Fitting a nanobody to GrpE

A lone tyrosine sits among the charged side chains of one helix in our target, offering an aromatic ring beside a glutamate, an aspartate and an arginine. The target is GrpE from Actinomycetes, a nucleotide exchange factor, and our sequence may cover just one domain of it.

Here is the target: MLTETGAPAETGLLKRERKTLVETCIYVRDRATSKAIADRLAWALNEVGVVEDRPAGEPFDTARHEAGGTTPTADGRLAGTIAAVEISGYTDRGQVLRAPVVTVYQGDAR

And here is the starting nanobody: DVQLVESGGGLVQPGGSLRLSCAASESISILYSMAWYRQGPGEQRELVAVIYSSGRTKYADSVKGRFTISRDNAKNMVYLLMSNLRPEDTAVYYCNRLPGDPWGQGTQVTVSS

Folding the sequences together gives this model.
Amino acid sequence: MLTETGAPAETGLLKRERKTLVETCIYVRDRATSKAIADRLAWALNEVGVVEDRPAGEPFDTARHEAGGTTPTADGRLAGTIAAVEISGYTDRGQVLRAPVVTVYQGDAR
Amino acid sequence: DVQLVESGGGLVQPGGSLRLSCAASESISILYSMAWYRQGPGEQRELVAVIYSSGRTKYADSVKGRFTISRDNAKNMVYLLMSNLRPEDTAVYYCNRLPGDPWGQGTQVTVSS
């Protein structure tokens, strides 16, 4: 209930409180061992505009993704593409909260 | 910017152990990954260990099985437990978050008999 002046200060508080809850949901989801719990958290995050980013199959882009490792491939078409998502990224209504950590296909030498 | 202060380095004999600590000047979001790096004399800084925001860890091959990274979010601390130290582990050790902040001064680890 807003009964006072200071709308910018109240907006800042609400943003900080929402940030805490969003970050906590992501933290718990990262550690959930139950698919049902993980899916419920993903659903709730999505309901408030926080969208999971799992770019498997896309080209690796150093501006958008973090490389957590590589896996070799003999298929040159796969080289430089994302083989797996190790840790989901998230965006909050267009703002990046964290980049996904991915495994990138590395072409075999020779 | 967050300021990171490394401590816990020193002179140790081969086979010895040290625990490095990294204190942050303010609370770091639990969504950031944290990492330890090292830079030996005349060498480029290299990644030693990372603890991702998910809790997953990864290590450079040269330190696997000997080093353990850990994190205490309540205390705003990151640790590197180094065991079975070797002369080639001699370096200045730095912590940083991912994506990083300006580097701190680091803490010197010297492994010598």

We number each chain straight through, without an antibody numbering scheme. That makes the tyrosine Y27, in helical company with E23, I26, D30 and R31. The site also takes in the target's strand residues E86, I87, L97, R98 and V101, and a loop carrying E66, A67 and G68.

Every structure and every change in binding here comes from computer prediction, with nothing measured at the bench. A script picks the mutations, and we compare each candidate with the reference, the best design so far. We begin with the starting nanobody, which the calculation cannot place reliably on the target.

We try L98→F, in the binder's CDR3, and predicted affinity falls. An aromatic ring offers more surface than leucine, but neither version has a dependable placement, so we have no contacts to explain the drop.

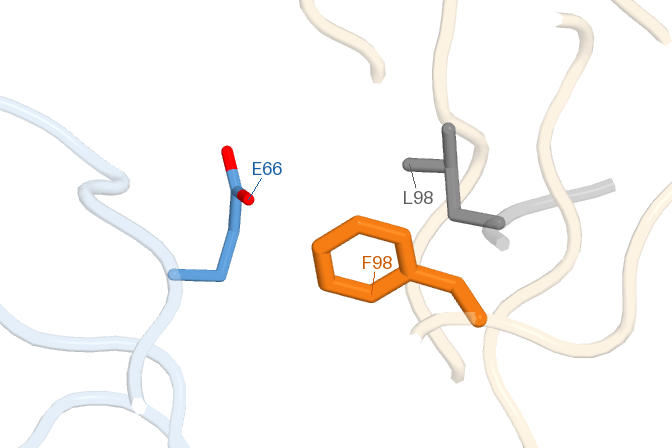
L98→F is shown near the target's E66, with the old side chain in gray, the new one in orange and target residues in blue. Each close-up shows one of several predicted models, with close polar atoms joined by dashes; the text counts only contacts that most of the models share.

S54→G, in CDR2, is disfavored by the calculation. Glycine removes a hydroxyl and loosens the backbone. The nanobody's position remains uncertain, and so does the cause.

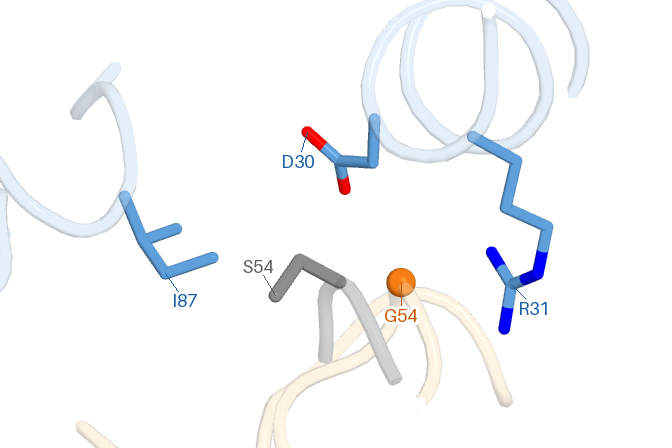
S54→G is shown with the target's D30, R31 and I87.

Next door, with G55→P, predicted affinity falls too. Proline restricts a backbone that glycine leaves free, which might strain CDR2, though we have no trustworthy complex in which to check.

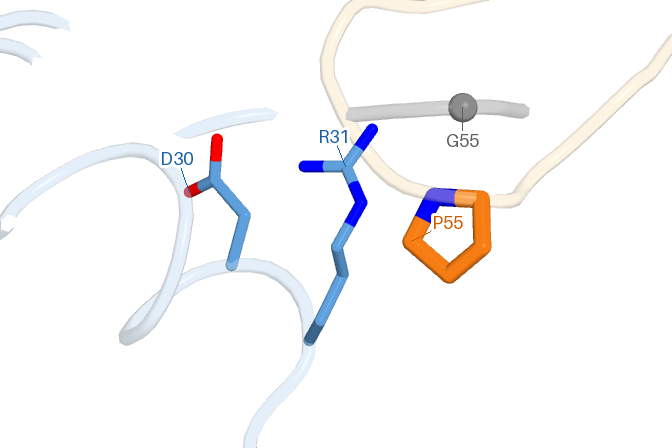
G55→P appears alongside the target's D30 and R31.

Moving to CDR1, we take S29→R, and the calculation disfavors it. A long, positive side chain could in principle pair with an acid on the target, but no settled arrangement emerges.

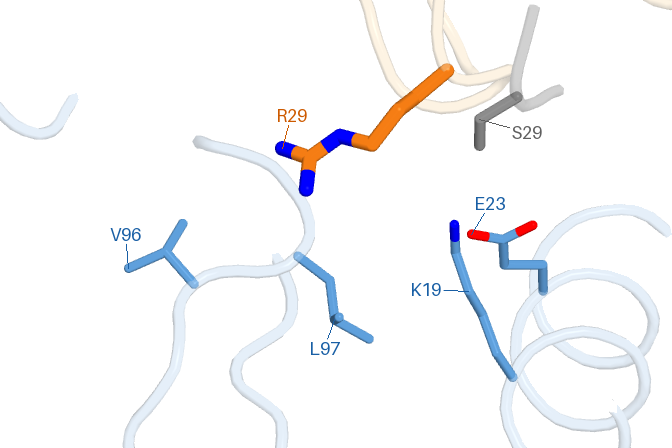
S29→R is drawn with the target's K19, E23, V96 and L97.

For I30→F, also in CDR1, predicted affinity again falls. We have traded a branched hydrophobic group for a larger, flat one, and the binding geometry is still unresolved.

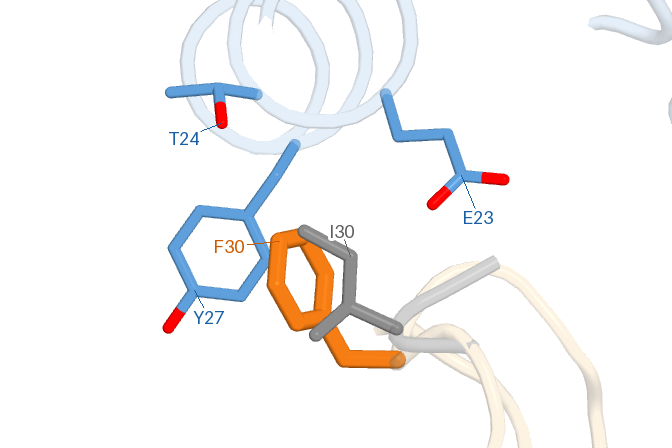
I30→F is seen with the target's E23, T24 and Y27.

The candidate L31→I/Y52→H/G55→R is disfavored. It reshapes a CDR1 side chain while shrinking a ring and adding a charge in CDR2. With simultaneous mutations and no reliable contacts, we cannot assign the blame.

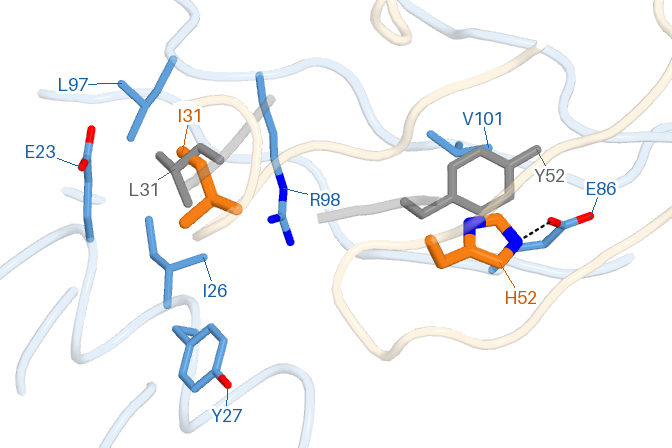
L31→I and Y52→H are shown among the target's E23, I26, Y27, E86, L97, R98 and V101.

With I30→S/L31→I/S54→L, predicted affinity rises sharply. Now the nanobody has a defined placement, and we can read its contacts. In CDR1, I31 nestles against the target's E23, I26 and Y27, while its backbone hydrogen-bonds to R98. The binder's S30 only grazes Y27 and R31. In CDR2, L54 lies against the target's R31 and I87.

Both aliphatic side chains plausibly suit their surroundings, since even glutamate and arginine have carbon stems to lean on. Still, no mutation earns the credit alone, and L31→I has just appeared in a disfavored combination. All three carry forward in the new reference.

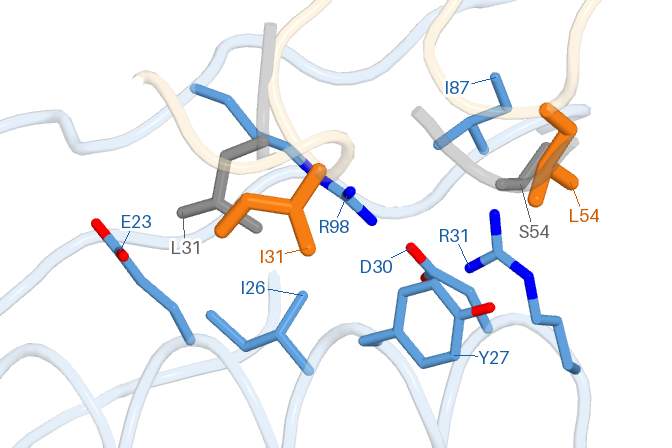
L31→I and S54→L are drawn with the target's E23, I26, Y27, D30, R31, I87 and R98.

S53→D/L54→I/R56→D, all in CDR2, is strongly disfavored. In the reference, the binder's S53 hydrogen-bonds through its backbone to R31, and L54 covers R31 and I87. Its R56 rests against the target's E86, forms a salt bridge with it, and hydrogen-bonds to the backbone of G68. The candidate loses any reliable placement. Putting an acid where arginine met E86 is a reasonable suspect, though it is not tested alone.

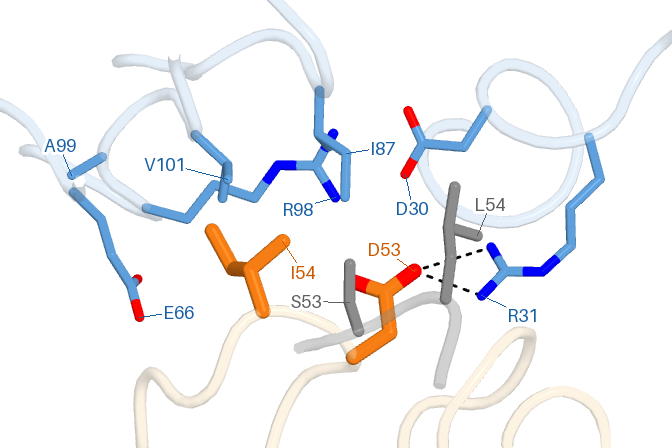
S53→D and L54→I appear with target residues including D30, R31, E66 and I87.

When we make Y32→V/S53→I/R56→N, predicted affinity falls steeply. The binder's Y32, in CDR1, had hydrogen-bonded to the target's E23 and leaned on R98, and valine has neither its hydroxyl nor its reach. Isoleucine crowds a bulkier group into position 53, and asparagine cannot supply the salt bridge to E86. Again the complex becomes uncertain, and any of these changes could contribute.

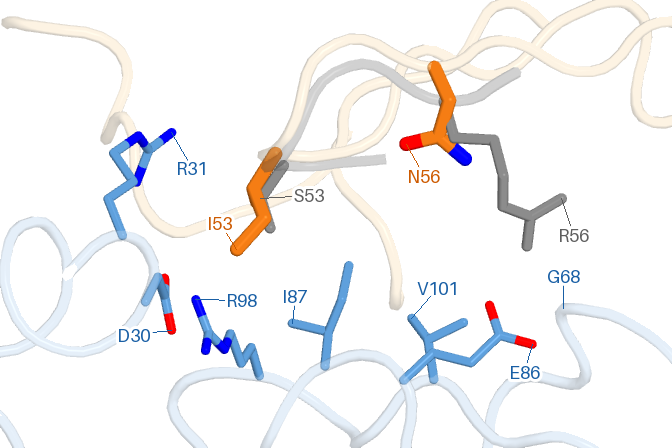
S53→I and R56→N are shown with target residues including D30, R31, G68 and E86.

The calculation also heavily disfavors V50→K/S53→A/L54→F, in CDR2. Here the nanobody shifts on the target. Position 50 makes no lasting contact before or after. A53 loses the backbone bond to the target's R31, and F54 keeps I87 but lets go of R31. The binder's Y52 also loses a hydrogen bond to E66. Losing hold of the helix may matter, but we cannot say which mutation causes the shift.

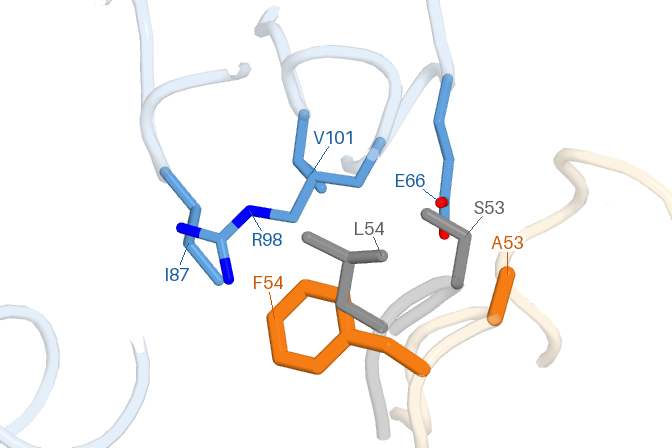
L54→F and S53→A are shown with the target's E66, I87, R98 and V101, with the old binder overlaid on the new pose.

Back in CDR3, P99→N is favored by the calculation. The proline had rested against the target's L97 and R98. Asparagine instead hydrogen-bonds to E66, which suits an amide able to donate to a carboxylate. Elsewhere, the binder's Y32 loses its bond to E23. We can infer that the new bond, perhaps helped by a freer backbone, outweighs what is given up. N99 joins the reference.

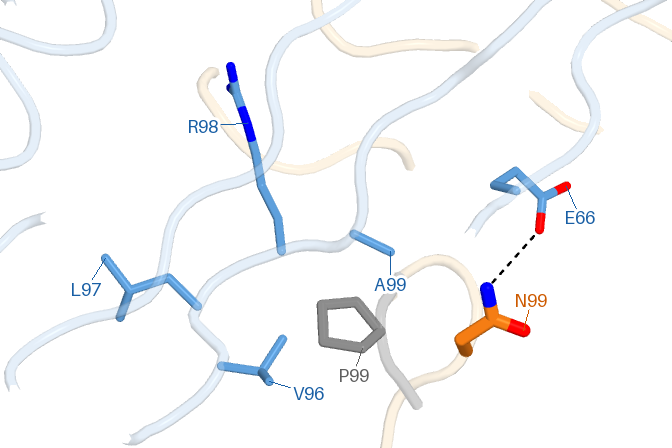
P99→N is drawn with the target's E66, V96, L97, R98 and A99.

Now consider S29→L/S30→I/I31→L, for which predicted affinity falls a long way. This restores the starting residues at 30 and 31 and enlarges 29. The binder's L29 loses serine's contact with E23. I30 meets Y27 more fully, but L31 loses that ring while keeping E23, I26 and the backbone bond to R98.

Elsewhere, the binder's Y32 gains a bond to the L97 backbone and Y52 reaches G68, while K58 loses its bond to the A67 backbone. The exact fit of CDR1 against the helix seems to matter more than added hydrophobic bulk, although the three mutations remain entangled.

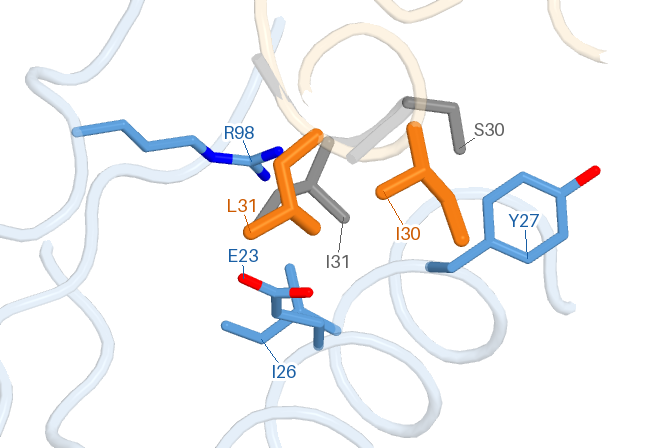
I31→L and S30→I are seen with the target's E23, I26, Y27 and R98.

Y52→S, alone in CDR2, is strongly disfavored. The tyrosine lies across the target's I87 and V101, whereas serine only brushes I87. Both side chains have a hydroxyl, so the likely loss is the ring that covers these hydrophobic strand residues.

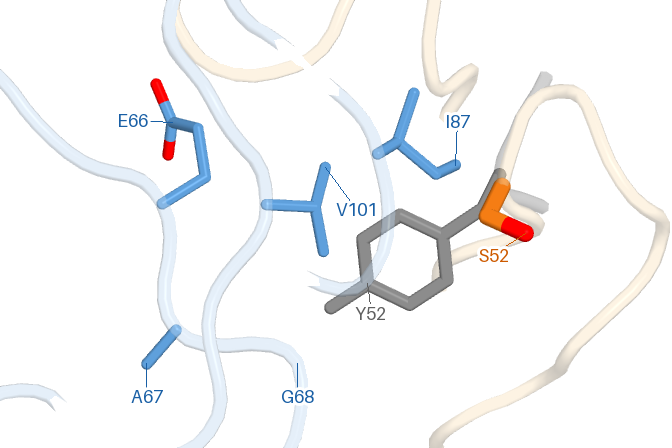
Y52→S appears with the target's E66, A67, G68, I87 and V101.

With S29→D/S30→D/Y52→I, we see a large fall in predicted affinity. The binder's D29 still contacts the target's E23, but now brings like charges together. Position 30 skims Y27 as before. I52 makes only faint contact with I87 and V101, suggesting that hydrophobic character cannot replace the ring's reach. The binder's Y32 gains contact and a hydrogen bond with E23, and S53 bonds to the target's D30, yet these do not compensate. Repulsion and poorer packing may both contribute.

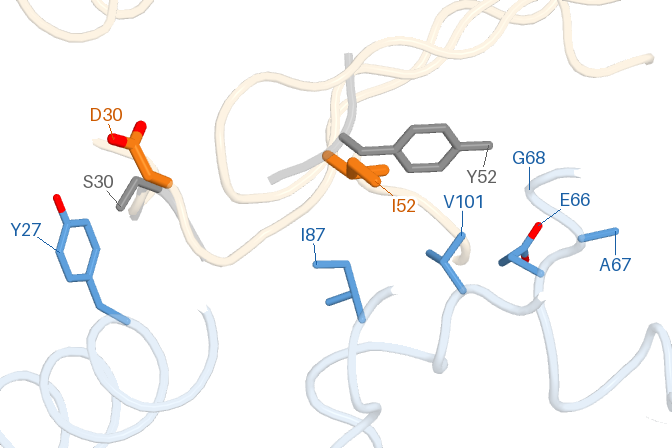
Y52→I and S30→D are shown with the target's Y27, E66, A67, G68, I87 and V101.

S29→G leaves predicted affinity essentially unchanged. The serine's contact with the target's E23 dwindles to a light touch, so that contact apparently contributes little. The reference keeps its serine.

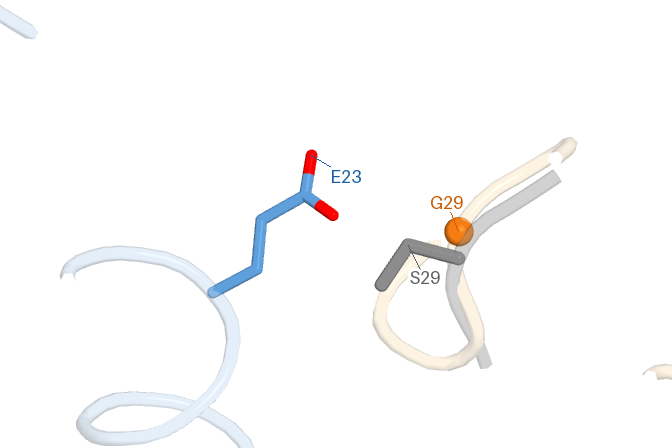
S29→G is drawn beside the target's E23.

S33→Y, in CDR1, is heavily disfavored by the calculation. The serine has no persistent contact with the target, yet with tyrosine the whole placement becomes unreliable. There may be no room for a ring here, but the contacts do not establish that.

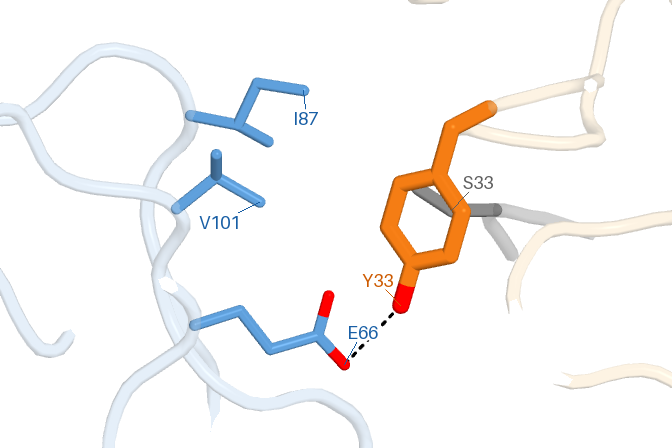
S33→Y is shown with the target's E66, I87 and V101.

Our best design therefore carries I30→S/L31→I/S54→L/P99→N. Its predicted affinity is far above that of the start, with moderate confidence in the modelled interface.

Its sequence is: DVQLVESGGGLVQPGGSLRLSCAASESISSIYSMAWYRQGPGEQRELVAVIYSLGRTKYADSVKGRFTISRDNAKNMVYLLMSNLRPEDTAVYYCNRLNGDPWGQGTQVTVSS

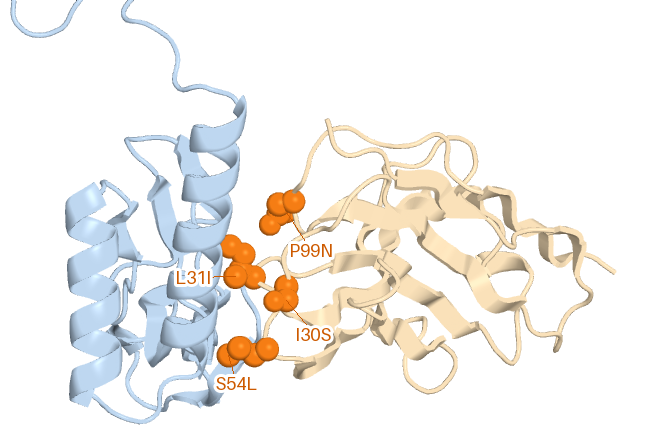
The whole final complex has the target in pale blue, the binder in pale orange and the side chains that differ from the start as orange spheres.

So what does this target want? The predictions favor a binder that spans helix, strands and loop. At the helix, they favor isoleucine at binder position 31 against E23, I26 and Y27, and leucine at 54 bridging R31 and I87, both supported as part of a combination. Small residues at 29 and 30 accompany that fit, with serine or glycine serving at 29.

Over the strands, the clearest preference is for the ring of the binder's Y52 on I87 and V101. The favored design also sets Y32 against R98, bonds the S53 backbone to R31, and pairs a positive R56 with E86. At the target's loop, the predictions favor asparagine at 99 as a hydrogen-bond donor to E66, with L98 resting alongside and the binder's R56 and K58 bonding to the backbone of G68 and A67.

They argue against shrinking the binder's position 52 or putting a large ring at 33. More tentatively, since the evidence comes from combined mutations, they discourage acids facing the target's E23 or E86, and giving up the serine at 53 or the positive charge at 56.